Designing a nanobody against an archaeal CoA-binding protein

The surface that this nanobody covers on its target, a CoA-binding protein from Archaea, is made largely of loops, with a short strand and a little helix alongside. It offers a mixture of nonpolar side chains, charged side chains and backbone groups available for hydrogen bonding.

The target sequence is: MRIAIIGASKNREKFSNKAVRAYKENHHVVFPVNPNEREIEGLACYNSVFEIPLDIDAASIYLPPALGIKVADDIIKKKIKKVYLNPGSESDEIIRKLKKKRIQVLQECSIKAIGIDPEKYK

The starting nanobody, a single antibody domain of 117 residues, is: QVQLQESGGGLVQPGGSLRLSCAASGFTSSIGVMRWYRQAPGEEREFVAFILVESGYSNYADSVKGRFTISRDNGKNTLYLQMNSLKPEDTAVYFCVAIDYENLPSWGQGTQVTVSS

Residues are numbered sequentially along each chain, without an antibody numbering scheme. All structures and effects on binding described here are computed rather than measured.

In the starting model, the binding loops CDR1 and CDR2 meet target P53, while CDR3 reaches target residues including F31, L43, A44 and Y46. The nanobody framework contacts target R38 and E39. Each variant is made from and compared with the working design, meaning the best design so far.

The first variant carries G32V in CDR1, where the glycine makes no steady contact with the target. The edit is strongly favored by the calculation. The new valine rests against target P53, which binder V33 and L52 already touch. Elsewhere, binder W107 gains packing against target R38, binder R45 comes close to the like charge of that arginine, and binder Y101 loses its packing on target L54. The likely benefit is that valine supplies a nonpolar surface for the proline ring, and it may also make the loop less flexible. G32V enters the working design.

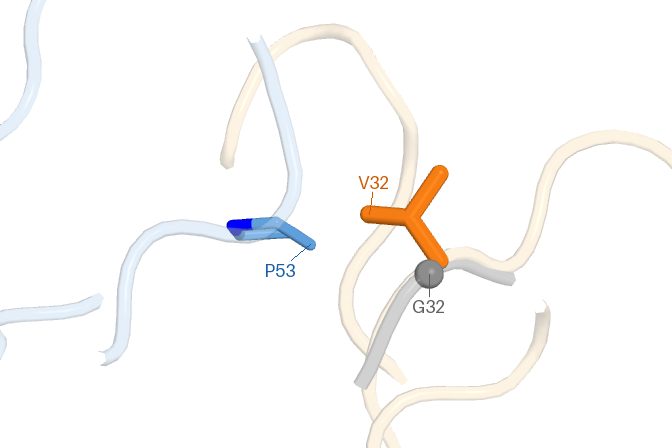
The G32V edit beside target P53, with the old side chain in gray, the new one in orange and the target in blue. These views use one predicted model apiece and draw its polar contacts as dashes; the text follows the consensus of the predictions, so the two can differ.

The next variant has P105Y in CDR3, replacing a proline that lies against target E39 and L43. This edit is predicted to destabilize the complex greatly. The tyrosine hydrogen-bonds to target E39 and packs against E39, G42 and L43. Contacts around target R38 also shift: binder F47 packs there, W107 no longer does, and binder R35 bonds to its backbone while approaching its positive charge. Proline restricts backbone geometry, so the new contacts may fail to repay the loss of a well-shaped loop. The working design keeps P105.

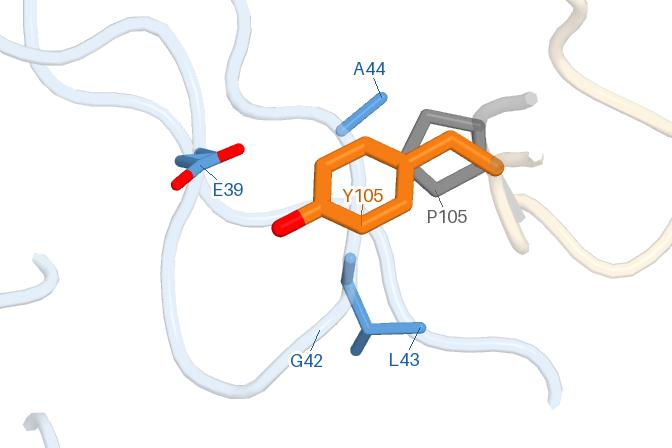
Binder edit P105Y with target E39, G42, L43 and A44.

One position earlier in CDR3, L104H replaces a leucine that only grazes target G42 and L43 in the working design. The change is predicted to be beneficial. Histidine touches the same residues just as lightly, so its direct contacts do not explain the gain. The close approach between binder R45 and target R38 disappears, which may relieve some repulsion. L104H is carried forward with G32V.

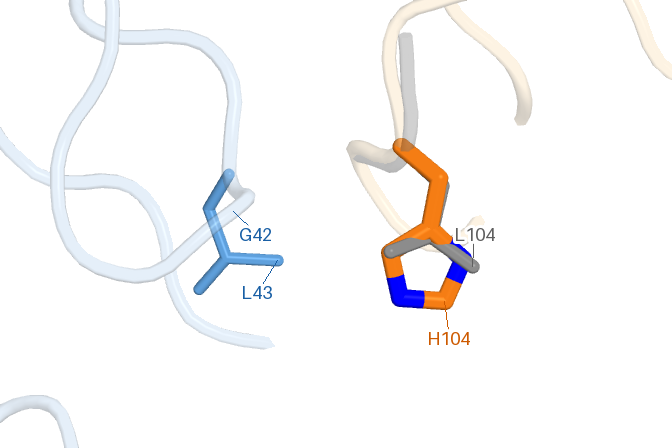
Binder edit L104H with target G42 and L43.

P105S puts a small polar side chain in place of the CDR3 proline that contacts target E39 and L43. The calculation strongly disfavors it. Serine forms a hydrogen bond to target E39 and touches A44, and binder H104 settles against target L43. However, binder V32 loses its contact with target P53, binder R35 its bond to the backbone of target C45, and binder F50 its contact with target E51. These scattered losses suggest that the proline helps position the wider interface. The edit is dropped.

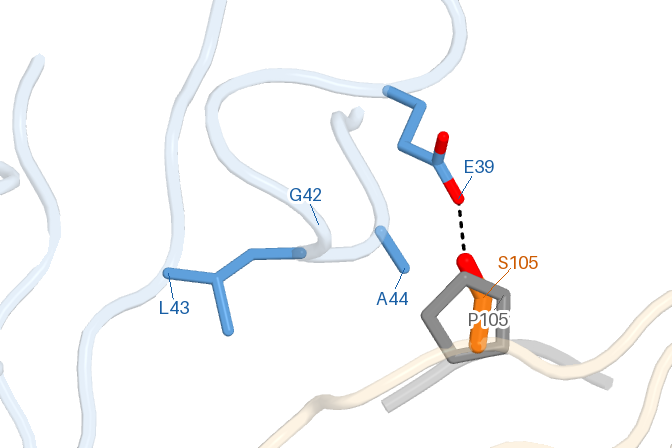
The P105S edit near target E39, G42, L43 and A44.

In the P105R variant, the same proline, next to target L43 and the acidic E39, becomes a long, positively charged residue. The edit is predicted to be highly deleterious. The model finds no reliable placement for this nanobody, so no new contacts can be assigned. Any attraction to E39 apparently cannot substitute for the compact, rigid ring, and the working design is unchanged.

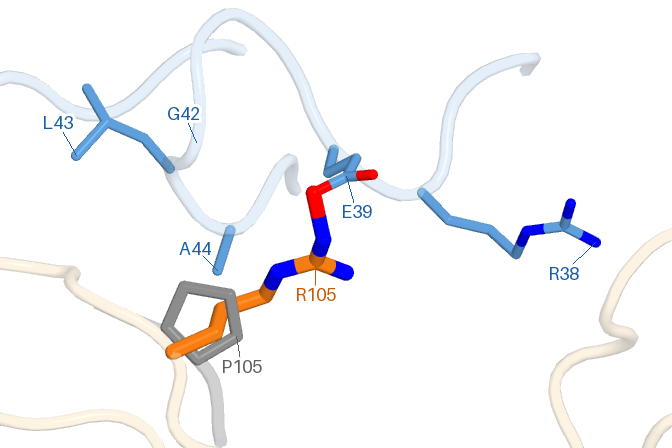
The P105R edit with target R38, E39, G42, L43 and A44.

In CDR2, L52W enlarges a leucine that sits against target P53. This substitution is predicted to stabilize the complex. Tryptophan keeps the P53 contact, extends across target E51 and I52, and hydrogen-bonds to the backbone of E51. Its indole ring probably suits the site because it combines a broad nonpolar face with an NH group that can donate to a backbone carbonyl. L52W joins G32V and L104H in the working design.

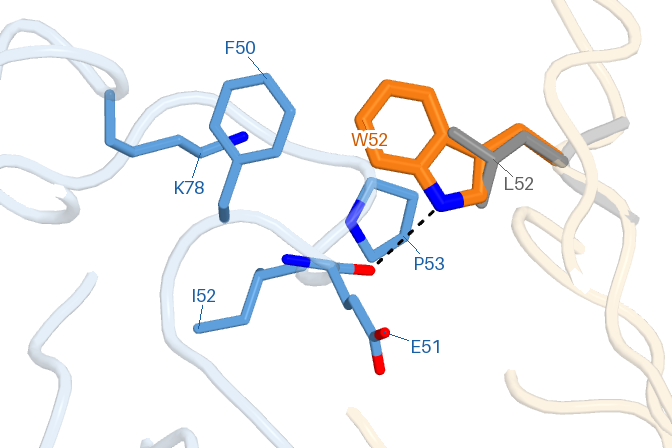
Binder edit L52W with target F50, E51, I52, P53 and K78.

N103F changes a CDR3 asparagine that hydrogen-bonds to the backbone of target V30 and A44 and to the side chain of target Y46. This residue also packs against target F31, A44 and Y46, and its own backbone pairs with that of A44. The variant is heavily disfavored by the calculation. Its binding arrangement is too uncertain to describe. Although phenylalanine might suit aromatic neighbors, it cannot make the hydrogen bonds of an amide and may be too large here. N103 stays.

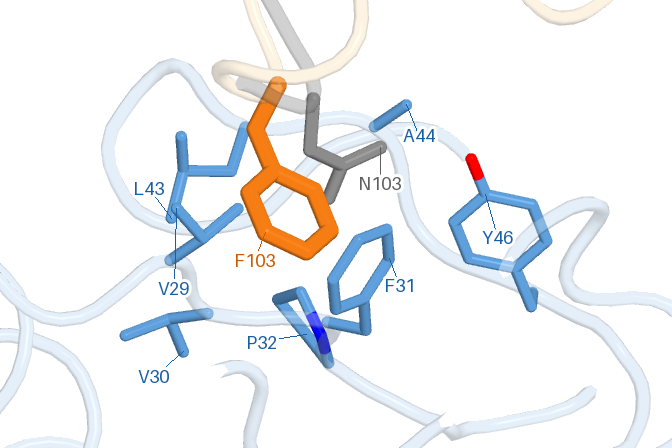
The N103F variant laid onto the working design's pose, with target V30, F31, A44 and Y46 among the residues shown.

N103V substitutes a compact nonpolar side chain for the same asparagine, the partner of target V30, A44 and Y46. It is predicted to destabilize the complex severely, and no dependable bound structure emerges. Because valine is small, excess bulk is unlikely to be the whole problem at this position. Loss of the amide is the simpler explanation, and the edit is set aside.

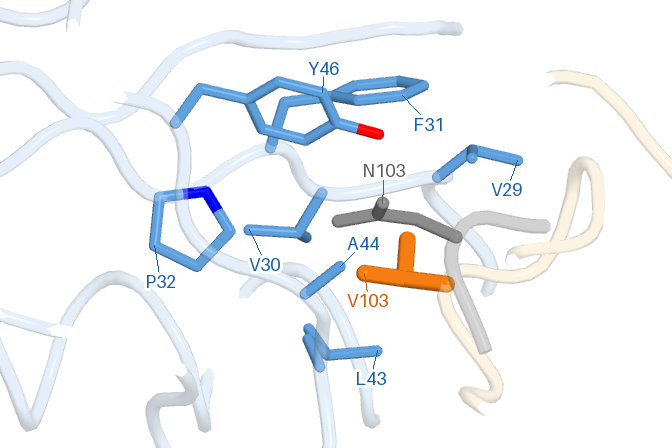
The N103V variant superposed on the working design's pose, near target V30, F31, A44 and Y46.

With N103I, a somewhat longer aliphatic group replaces the asparagine where it lies against target F31, A44 and Y46. The predicted effect is strongly deleterious, again without a trustworthy model of the complex. Phenylalanine, valine and isoleucine differ in size and shape, but all lack side-chain hydrogen-bonding groups, which suggests that this site depends on polar pairing. The working design retains asparagine.

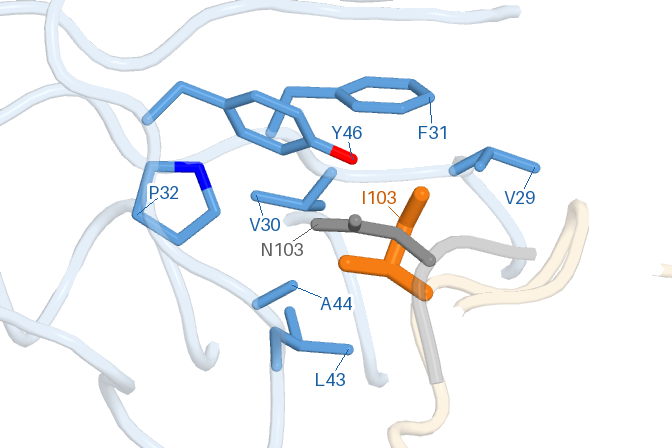
The N103I variant overlaid on the working design's pose, near target V30, F31, A44 and Y46.

Back in CDR1, V32I adds a carbon to the valine, which now contacts both P53 and L54 of the target. The edit is predicted to be neutral. Isoleucine touches the same residues, so valine probably already covers the useful nonpolar surface. The working design keeps V32.

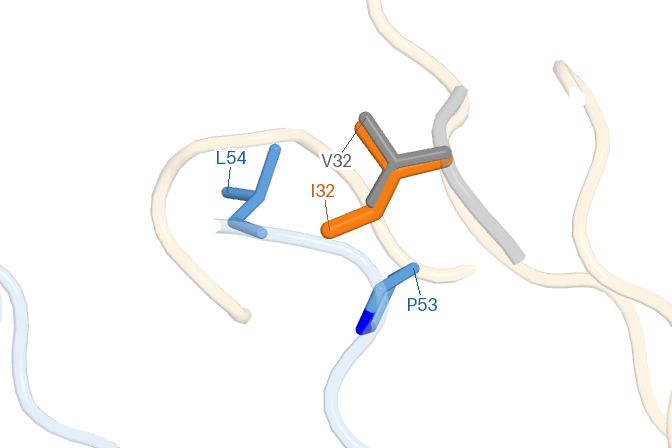
Binder edit V32I with target P53 and L54.

P105G removes the CDR3 proline ring that rests on target E39 and L43. The calculation disfavors this variant by a wide margin and cannot place it on the target with confidence. Glycine offers no side chain for packing and gives the backbone great freedom. Since aromatic, polar, charged and minimal replacements all fare poorly, the likeliest common cause is loss of proline's particular shape and constraint. P105 remains.

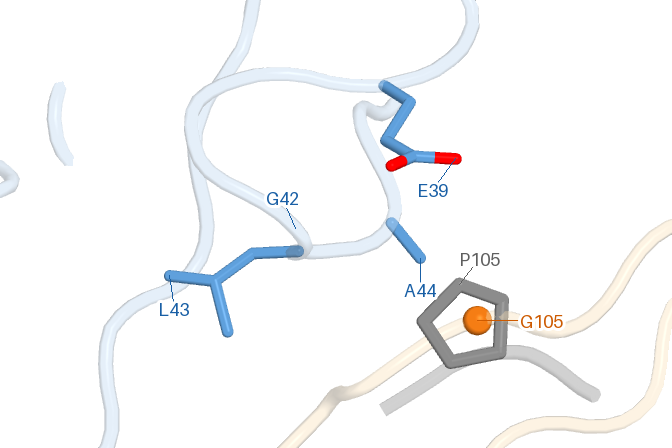
The P105G edit with target E39, G42, L43 and A44.

N59L alters a CDR2 asparagine that has only glancing contact with target E51. The calculation neither favors nor disfavors it. Leucine makes equally slight contact, suggesting that this position is too peripheral for added nonpolar surface to matter. The edit is not adopted.

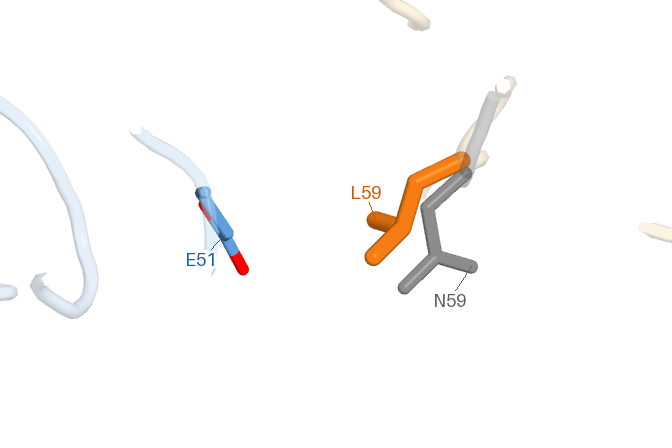
Binder edit N59L beside target E51.

In CDR3, Y101R replaces a tyrosine that now only brushes target V29 and L54. The predicted stability of the complex is about the same. Arginine lightly touches target V29, F31 and L54 without forming a firm interaction. Neither side chain appears to contribute much to this interface, and Y101 is retained.

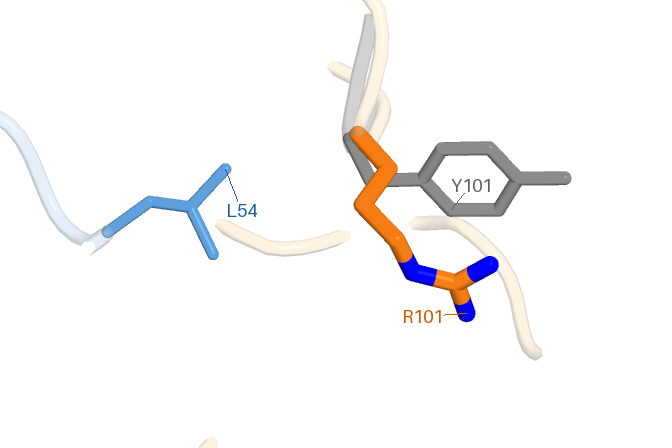
Binder edit Y101R beside target L54.

N59D introduces a negative charge at the CDR2 asparagine on the fringe of target E51. The change is predicted to be essentially neutral. The aspartate lies near the like charge of E51, yet no clear penalty follows, perhaps because charges at the edge of an interface can stay exposed to water. This agrees with the tolerance of leucine here, and N59 stays.

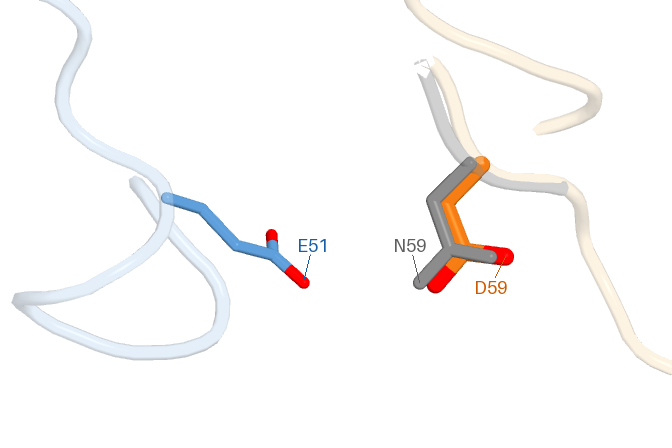
Binder edit N59D beside target E51.

W52R exchanges the CDR2 tryptophan, which covers target E51, I52 and P53 and bonds to the E51 backbone, for arginine. The edit is predicted to be deleterious. Arginine still touches target P53 and finds a hydrogen bond to the backbone of target F50, but it gives up the packing on E51 and I52 and comes near the positive charge of target K78. Reduced coverage is the probable cost, with repulsion possibly adding to it. The working design keeps W52.

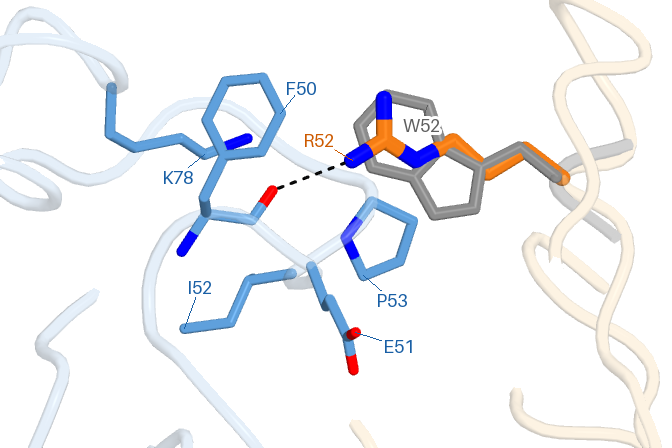
The W52R edit with target F50, E51, I52, P53 and K78.

W52T places a short, uncharged side chain where the same tryptophan spans target E51 through P53. This variant is disfavored by the calculation. Threonine retains only the P53 contact and makes no hydrogen bond to the target backbone. Leucine, arginine and threonine all reach P53, so the advantage of tryptophan seems to lie in its additional contacts with target E51 and I52. The edit is not kept.

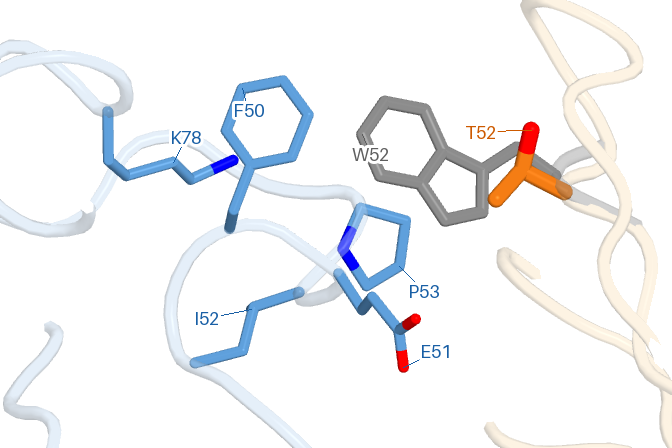
The W52T edit with target F50, E51, I52, P53 and K78.

The best design overall therefore carries G32V, L52W and L104H. The calculation strongly favors it over the starting nanobody, and its interface is modelled with confidence.

Its sequence is: QVQLQESGGGLVQPGGSLRLSCAASGFTSSIVVMRWYRQAPGEEREFVAFIWVESGYSNYADSVKGRFTISRDNGKNTLYLQMNSLKPEDTAVYFCVAIDYENHPSWGQGTQVTVSS

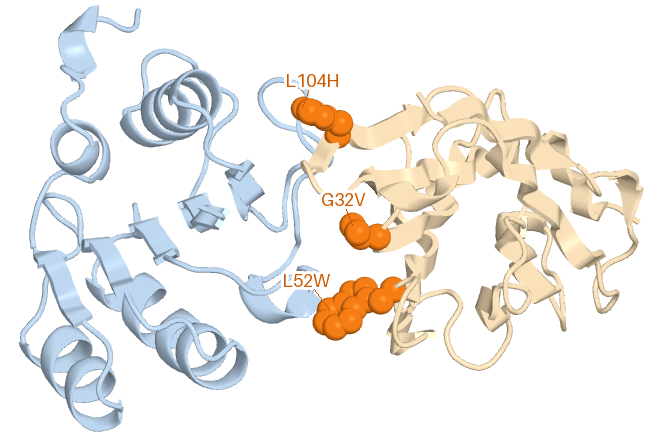
The whole final complex, with the target in pale blue, the binder in pale orange and the side chains from G32V, L52W and L104H as orange spheres.

For this target, the predictions favor a binder that keeps asparagine at position 103, hydrogen-bonded to target V30, A44 and Y46, and proline at position 105, seated on target E39 and L43. Around target P53 they favor a branched nonpolar residue at binder position 32, either valine or isoleucine, and tryptophan at position 52 for its broad packing and backbone hydrogen bond. Histidine is preferred to leucine at binder position 104, for reasons the contacts leave unclear. The modelled interface also draws on binder residues whose importance is untested: V33, R35, F50 and I99, together with framework Y37, R45 and W107 around target R38 and E39.

The predictions argue against making binder N103 hydrophobic, trading W52 for a side chain that covers less surface, or replacing P105, even when the replacement adds a hydrogen bond. Binder positions 59 and 101 tolerate the edits tried but offer no predicted gain in binding.